The target is a response regulator from Sphingomonas piscis, possibly a single domain of the full protein. Its binding site combines a helix near the N-terminus, where hydrophobic side chains lie among acidic ones, with a neighboring loop from later in the chain.

Target sequence: MHALIIEDDWLIADLIQGGLSDLGYTSFDVARNEDEAVSLAEERCPELITADGRLTDGSGVGAVRSICENRQIPVVFITGDQTPIVKIVPDAIIVDKPFRTDDLKEAVGVALTKRITFRRLHGE

Starting minibinder of 66 residues: MSSKNKSKEERLEILLEQFEYLARRQYRRYKKKNGADTSIDYEEFFKKNGKLFFKYFLRLYYIWMN

Computed backbone of the complex, before any changes:
């Protein structure tokens, strides 16, 4: 199973990769910005995306919307502030920072059983 | 729920838990790279890499406790 981790901090990305490895993911891409995330997802379509809500250069929500434009990929958002995410994706699956590994694992389980709609609040 | 709503004590507890997870994950990588011949247990590995783990702790503290 292949996962894409969108996170610009290497320690946080490594904690996320550890939790996903415990769930049986064996292949990973790590993107530090939106352009890398889109590029890596085009090279190898992920079966799961974990996305920071904020990146130093860009937005995790923007990256997910681009990647998932025509594909329904499970997504977990990992953020210190869920407000900007929920405004765009009201049913987002969110893990708050700081997080426990078990919280991440639970959120992934929920994401695998749910579909998330990536449209604007007004149905655009 | 926002991390801003977690108490300082709860955030510190999570930080310590995740730091230990990170440190043990680094030890598992070390063992994989060096194979079954490694004689160093986790405690010895942690001590030998004390400066690195201190830097990791400070970085996690900065990220998680702001």
């Amino acid at each position: 199973m292949h996962a894409l981790i969108i996170e610009d901090d290497w320690l946080i990305a490594d904690l996320i990769q550890g939790g996903l490895s415990d769930l049986g993911y064996t292949s990973f891409d790590v993107a530090r910005n939106e352009d890398e995330a889109v590029s890596l997802a085009e090279e190898r379509c992920p079966e799961l995306i974990t996305a920071d809500g904020r990146l130093t250069d860009g937005s995790g929500v923007g990256a997910v919307r681009s990647i998932c434009e025509n594909r329904q990929i499970p997504v977990v958002f990992i953020t210190g502030d869920q407000t900007p995410i929920v405004k765009i994706v009201p049913d987002a699956i969110i893990v708050d920072k700081p997080f426990r590994t078990d919280d991440l694992k639970e959120a992934v389980g929920v994401a695998l059983t749910k579909r998330i709609t990536f449209r604007r609040l007004h149905g655009e | 729920m926002s991390s801003k709503n977690k108490s300082k004590e709860e955030r510190l507890e999570i930080l310590l838990e995740q730091f230990e997870y990170l440190a043990r994950r680094q030890y598992r990588r070390y063992k994989k790279k060096n194979g079954a011949d490694t004689s160093i247990d986790y405690e010895e590995f942690f001590k030998k890499n004390g400066k690195l783990f201190f830097k990791y702790f400070l970085r996690l503290y900065y990220i998680w406790m702001n």

All structures and binding effects described here are computed rather than measured, and they may be mistaken.

In the starting design, binder helix 1 spans both parts of the site, meeting L11, D14, L15, G18, G19 and D22 on the target helix, as well as loop residues P98, F99 and R100 and the adjoining T101. Binder helix 2 meets target D9, L11, I12 and K97 through F99. Each mutant is made from the best design so far and compared with it.

With R59F, the binder is predicted to hold the target more loosely. Binder R59, in helix 2, forms a salt bridge with target D9 and rests against L11. Phenylalanine touches both residues but has no charge to pair with the aspartate, which probably accounts for the loss. The starting design is retained.

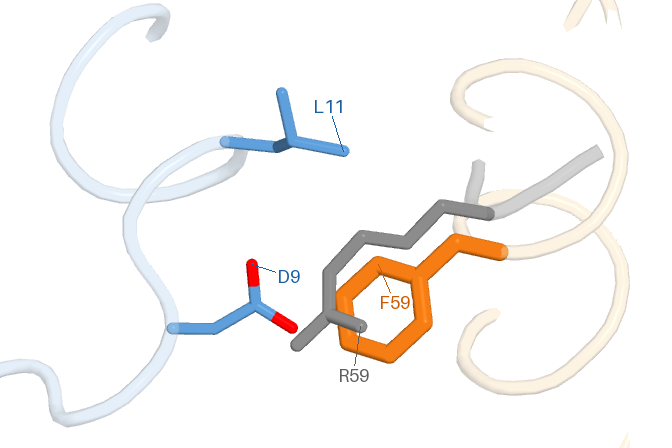
Close-up of R59F with target D9 and L11, showing the old side chain in gray, the new one in orange and target residues in blue. These views use one predicted model apiece and draw its polar contacts as dashes; the text goes by what most predictions agree on, which may be fewer bonds.

Relative to the starting design, L60V makes the modelled interaction much weaker. Binder L60, in helix 2, only grazes target I12 and L15, yet the valine mutant cannot be placed reliably on the target. Such slight contacts do not explain so large an effect, although valine's lower preference for helices may contribute.

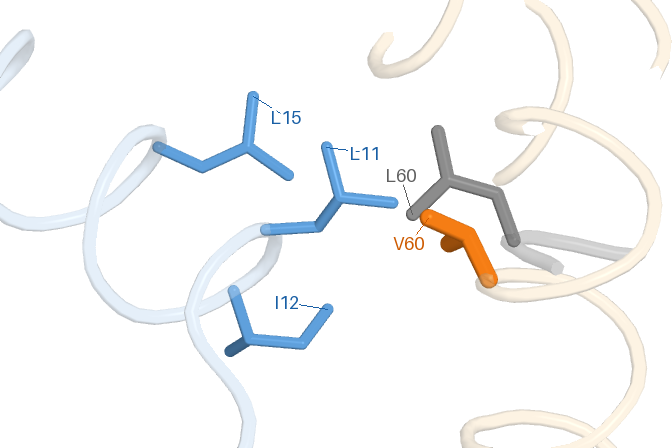
L60V in the binder, with target L11, I12 and L15.

L22P is expected to weaken the complex severely. Binder L22, in helix 1, lies against target L11 and L15, and with proline no dependable binding arrangement emerges. Proline removes the leucine side chain and lacks the amide hydrogen needed for a helical hydrogen bond, so it may disturb both the contact and the helix.

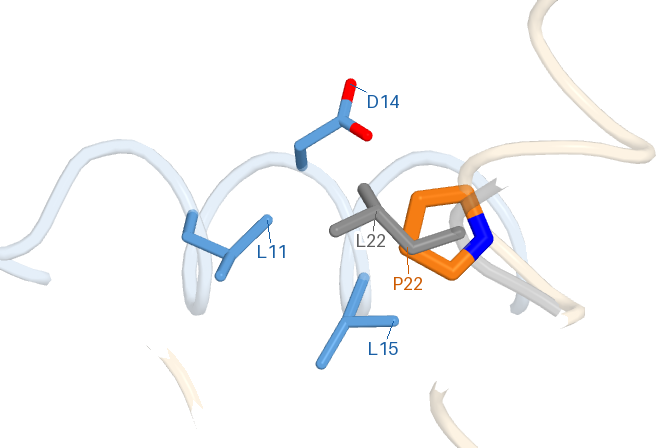
L22P in the binder, with target L11, D14 and L15.

The L22A mutant is predicted to bind worse. Alanine suits a helix, but its methyl group scarcely reaches target L11 and L15, which suggests that leucine's coverage of this hydrophobic patch matters. Elsewhere, binder W64 trades target K97 for L15, binder I63 reaches target D9, and binder K6 forms a hydrogen bond to the target P98 backbone, without making up the loss.

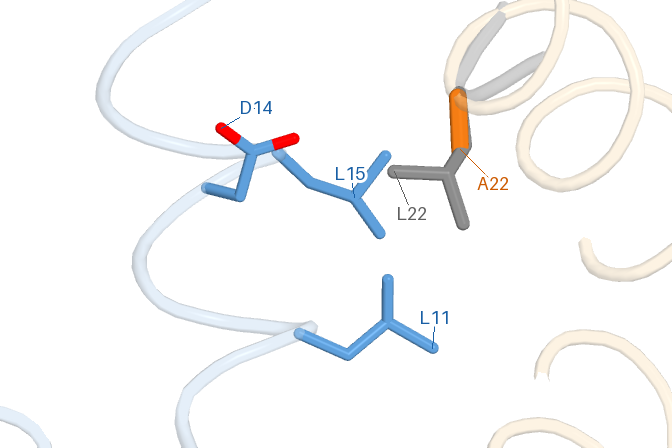
L22A shown beside target L11, D14 and L15.

Y56W in the binder is expected to raise affinity for the target. The tyrosine in helix 2 contacts target L11, whereas tryptophan contacts both L11 and W10. Its larger ring system plausibly buries more nonpolar surface at this end of the target helix. The K6 and W64 contacts shift as they do in L22A, so those shifts alone are unlikely to explain the gain. Y56W is carried forward in the new best design so far.

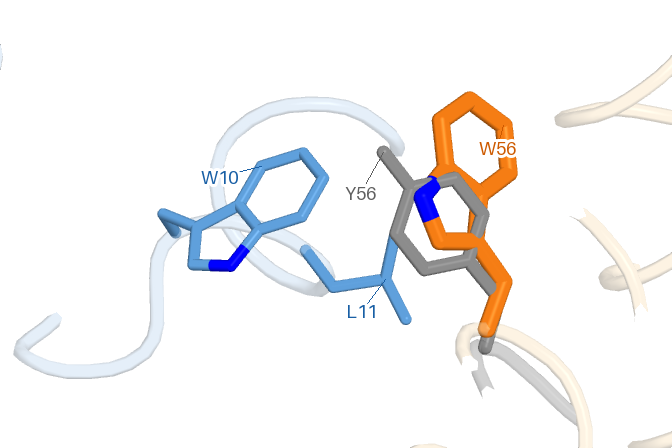
Y56W shown beside target W10 and L11.

In the predictions, R11K seems not to matter for binding. Arginine and lysine at this helix 1 position both lean on target P98, and either long, positively charged side chain appears adequate. The substitution is not kept.

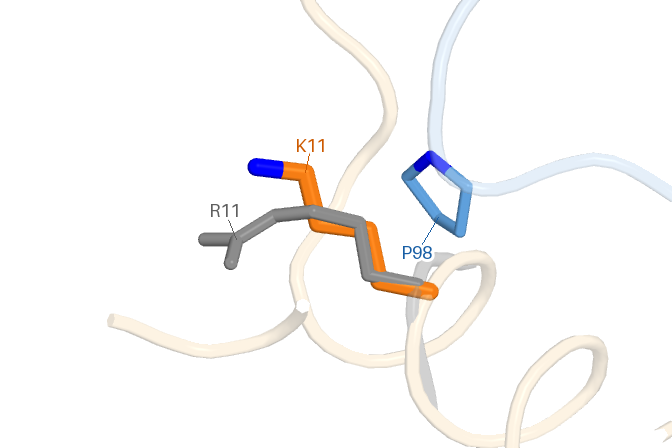
R11K in the binder, next to target P98.

With L22W, the binder is predicted to hold the target far more loosely. In the best design so far, binder L22 fits against target L11, D14 and L15. Tryptophan keeps L15 and forms a hydrogen bond with D14 but gives up L11, while binder Q18 loses contact with target R100. The bulky ring probably fits poorly between the helices, at a cost that the hydrogen bond cannot repay.

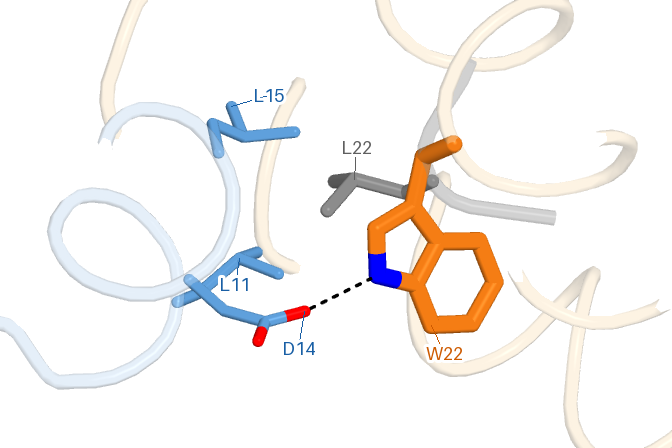
Close-up of L22W with target L11, D14 and L15.

Relative to the best design so far, Q18F makes the computed interaction much weaker. Binder Q18, in helix 1, now touches target L15 and R100 and forms hydrogen bonds with T101 and the F99 backbone, linking the two parts of the site. The mutant has no reliable bound position. Phenylalanine is larger and cannot form those bonds, and either difference could be responsible.

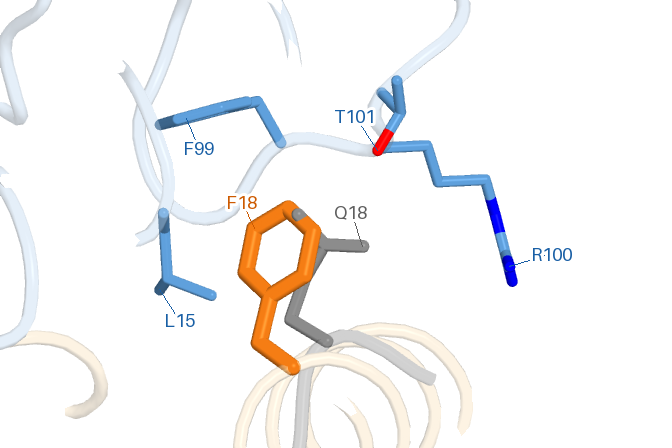
Close-up of Q18F with target L15, F99, R100 and T101.

S7T is expected to leave the strength of the complex about unchanged. The position lies in the binder's N-terminal loop, where neither serine nor threonine makes lasting contact with the target, so the extra methyl group presumably has little to act on. Serine stays.

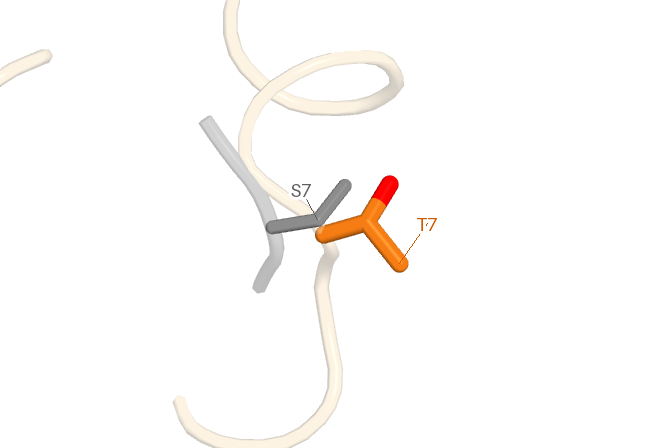
S7T in the binder, with no target residue close enough to be drawn.

The Q18W mutant is predicted to bind far worse. As with phenylalanine, no trustworthy complex emerges to replace glutamine's contacts with target L15 and F99 through T101. Tryptophan can donate a hydrogen bond, but only from a large, rigid ring. Together, the two aromatic mutants suggest that this position favors a slimmer, polar side chain.

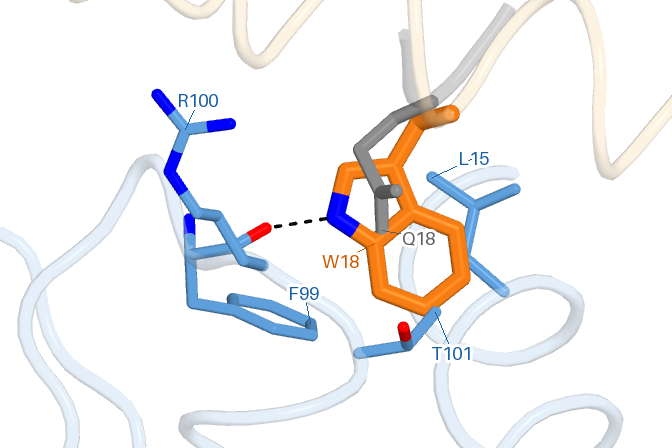
Q18W shown beside target L15, F99, R100 and T101.

L60F in the binder is expected to lower affinity sharply. Leucine here only brushes target L11 and I12, while phenylalanine contacts both more fully, and binder Q18 loses its hydrogen bond to target T101. The added contact does not explain the decline. Since the smaller valine also fares badly, leucine's particular shape may help seat helix 2.

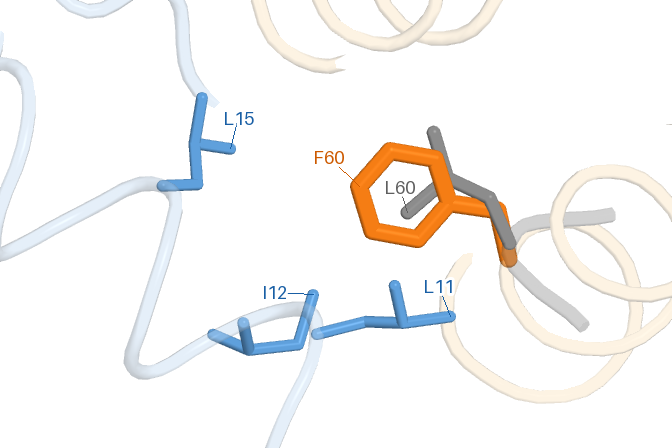
L60F shown beside target L11, I12 and L15.

M1N seems to make no difference to modelled binding. Neither methionine nor asparagine at the binder's first position engages the target steadily, consistent with a chain end outside the interface. The substitution is not carried forward.

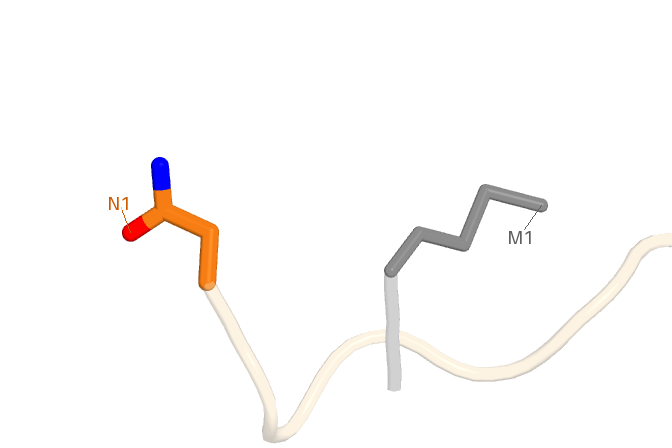
M1N, with the old binder laid onto the new pose and no target residue near enough to be drawn.

With S3D, the binder is predicted to hold the target about as tightly as the best design so far. Binder S3, in the N-terminal loop, makes only marginal contact with target D96, and aspartate makes none that persists. That contact apparently contributes little, and serine is retained.

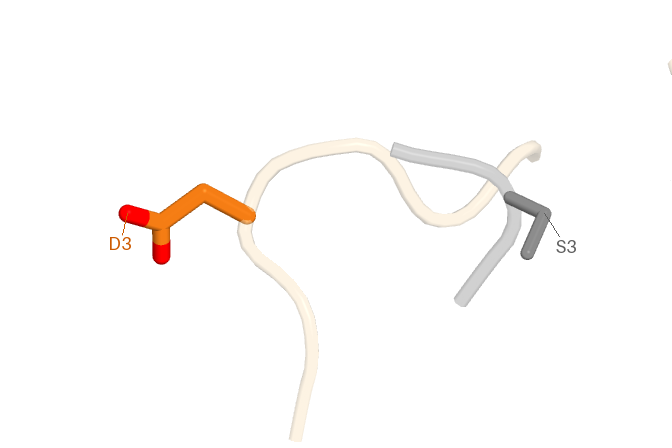
S3D, with the old binder superimposed on the new pose and no target residue close enough to show.

Relative to the best design so far, L22I makes the predicted interaction much weaker. Isoleucine still meets target L11 and L15 but no longer D14, and binder Q18 loses its hydrogen bond to the target F99 backbone. Isoleucine matches leucine in size but branches closer to the backbone, which may shift how helix 1 sits. Taken with proline, alanine and tryptophan, it points to a requirement for shape as well as hydrophobicity.

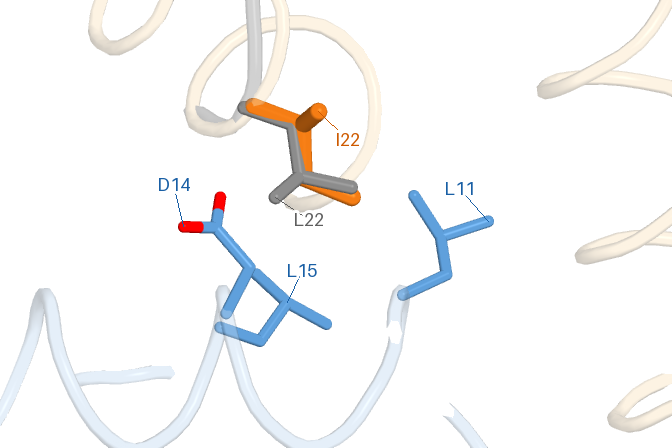
L22I in the binder, with target L11, D14 and L15.

Y21F is expected to strengthen the complex greatly. Binder Y21, in helix 1, lies against target G18 and T101 and forms hydrogen bonds with D22 and the backbone of G18 and G19. Phenylalanine lacks the hydroxyl and loses those bonds, but it stays against G18 and T101 and also reaches L15. Glycine leaves room for a ring on the target helix, and a wholly nonpolar ring may settle there better, without the cost of stripping water from a hydroxyl.

Elsewhere, binder Q18 loses its contact with target R100 and its hydrogen bond to T101, so neither appears essential, and binder W64 exchanges target L15 for K97. Y21F joins Y56W in the best design so far.

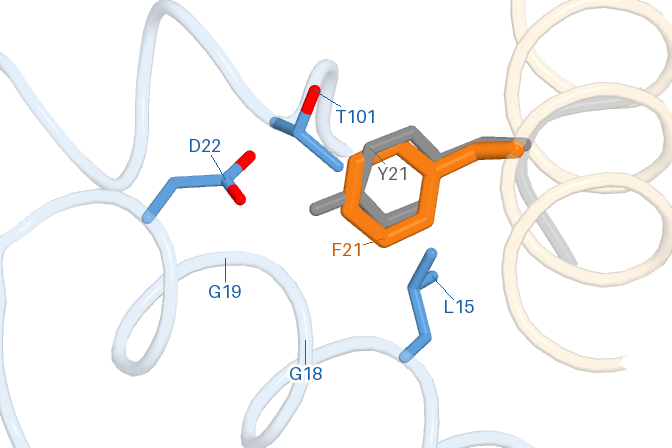
Close-up of Y21F with target L15, G18, G19, D22 and T101.

The I14V mutant is predicted to bind far worse. Binder I14, in helix 1, sits against target P98, F99 and R100, and valine reaches the same residues with one carbon fewer. Around it, binder K6 and W64 lose their packing against target P98 and K97, respectively, while binder Q18 gains contacts with target F99 through T101. The shorter side chain may fill the space less snugly, although the contacts alone do not account for the size of the loss.

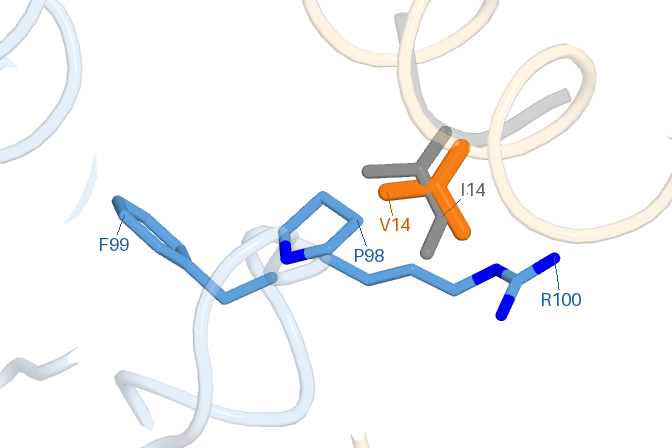
I14V shown beside target P98, F99 and R100.

A23P seems to hurt predicted binding badly. Neither alanine nor proline at this helix 1 position has a stable target contact, but in the mutant, binder F21 comes away from target L15, G18 and T101. Proline probably distorts the helix that presents the ring. New polar contacts, including a salt bridge between binder R25 and target D22, do not compensate, and alanine is kept.

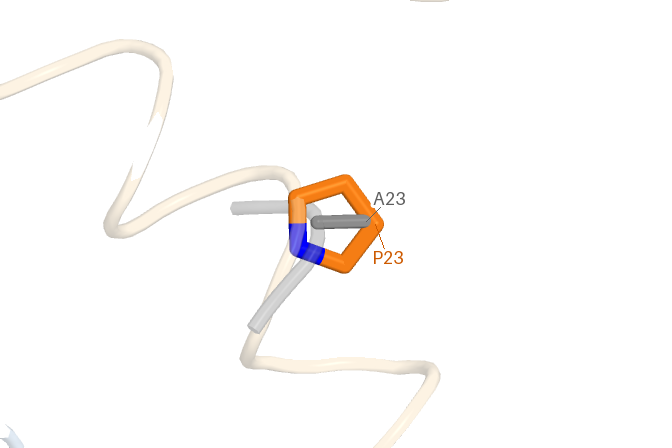
Close-up of A23P, with no target residue near enough to be drawn.

The best design overall is Y21F+Y56W, which is predicted to bind far better than the starting design.

Final sequence: MSSKNKSKEERLEILLEQFEFLARRQYRRYKKKNGADTSIDYEEFFKKNGKLFFKWFLRLYYIWMN

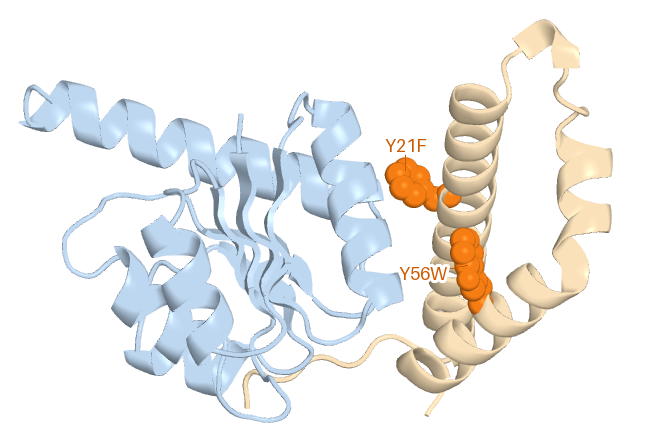
The whole final complex, with the target in pale blue, the binder in pale orange and the Y21F+Y56W side chains as orange spheres.

The predictions favor a binder that covers the hydrophobic face of the target helix with closely fitting side chains. On binder helix 1, this means phenylalanine rather than tyrosine at position 21, against target L15, G18 and T101, and leucine at 22, against target L11, D14 and L15. On helix 2, it means tryptophan at 56, reaching target W10 and L11, and leucine at 60, beside target L11. Along the target loop, the favored binder residues are isoleucine at 14, against P98 through R100, and glutamine at 18, bonded to the F99 backbone. Binder I63 and W64 cover target I12, with W64 extending to the loop, but neither is varied here.

Around this core, the modelled interface pairs opposite charges. Binder R59 is favored over phenylalanine opposite target D9, while the salt bridges from binder R25 and R29 to target D14, and from binder E13 and E17 to target R100, persist but are untested. The substitutions tried at binder positions 1, 3, 7 and 11 have little predicted effect. The predictions disfavor proline within helix 1, aromatic rings at 18, 22 or 60, smaller side chains at 14, 22 or 60, and even a change in branching at 22.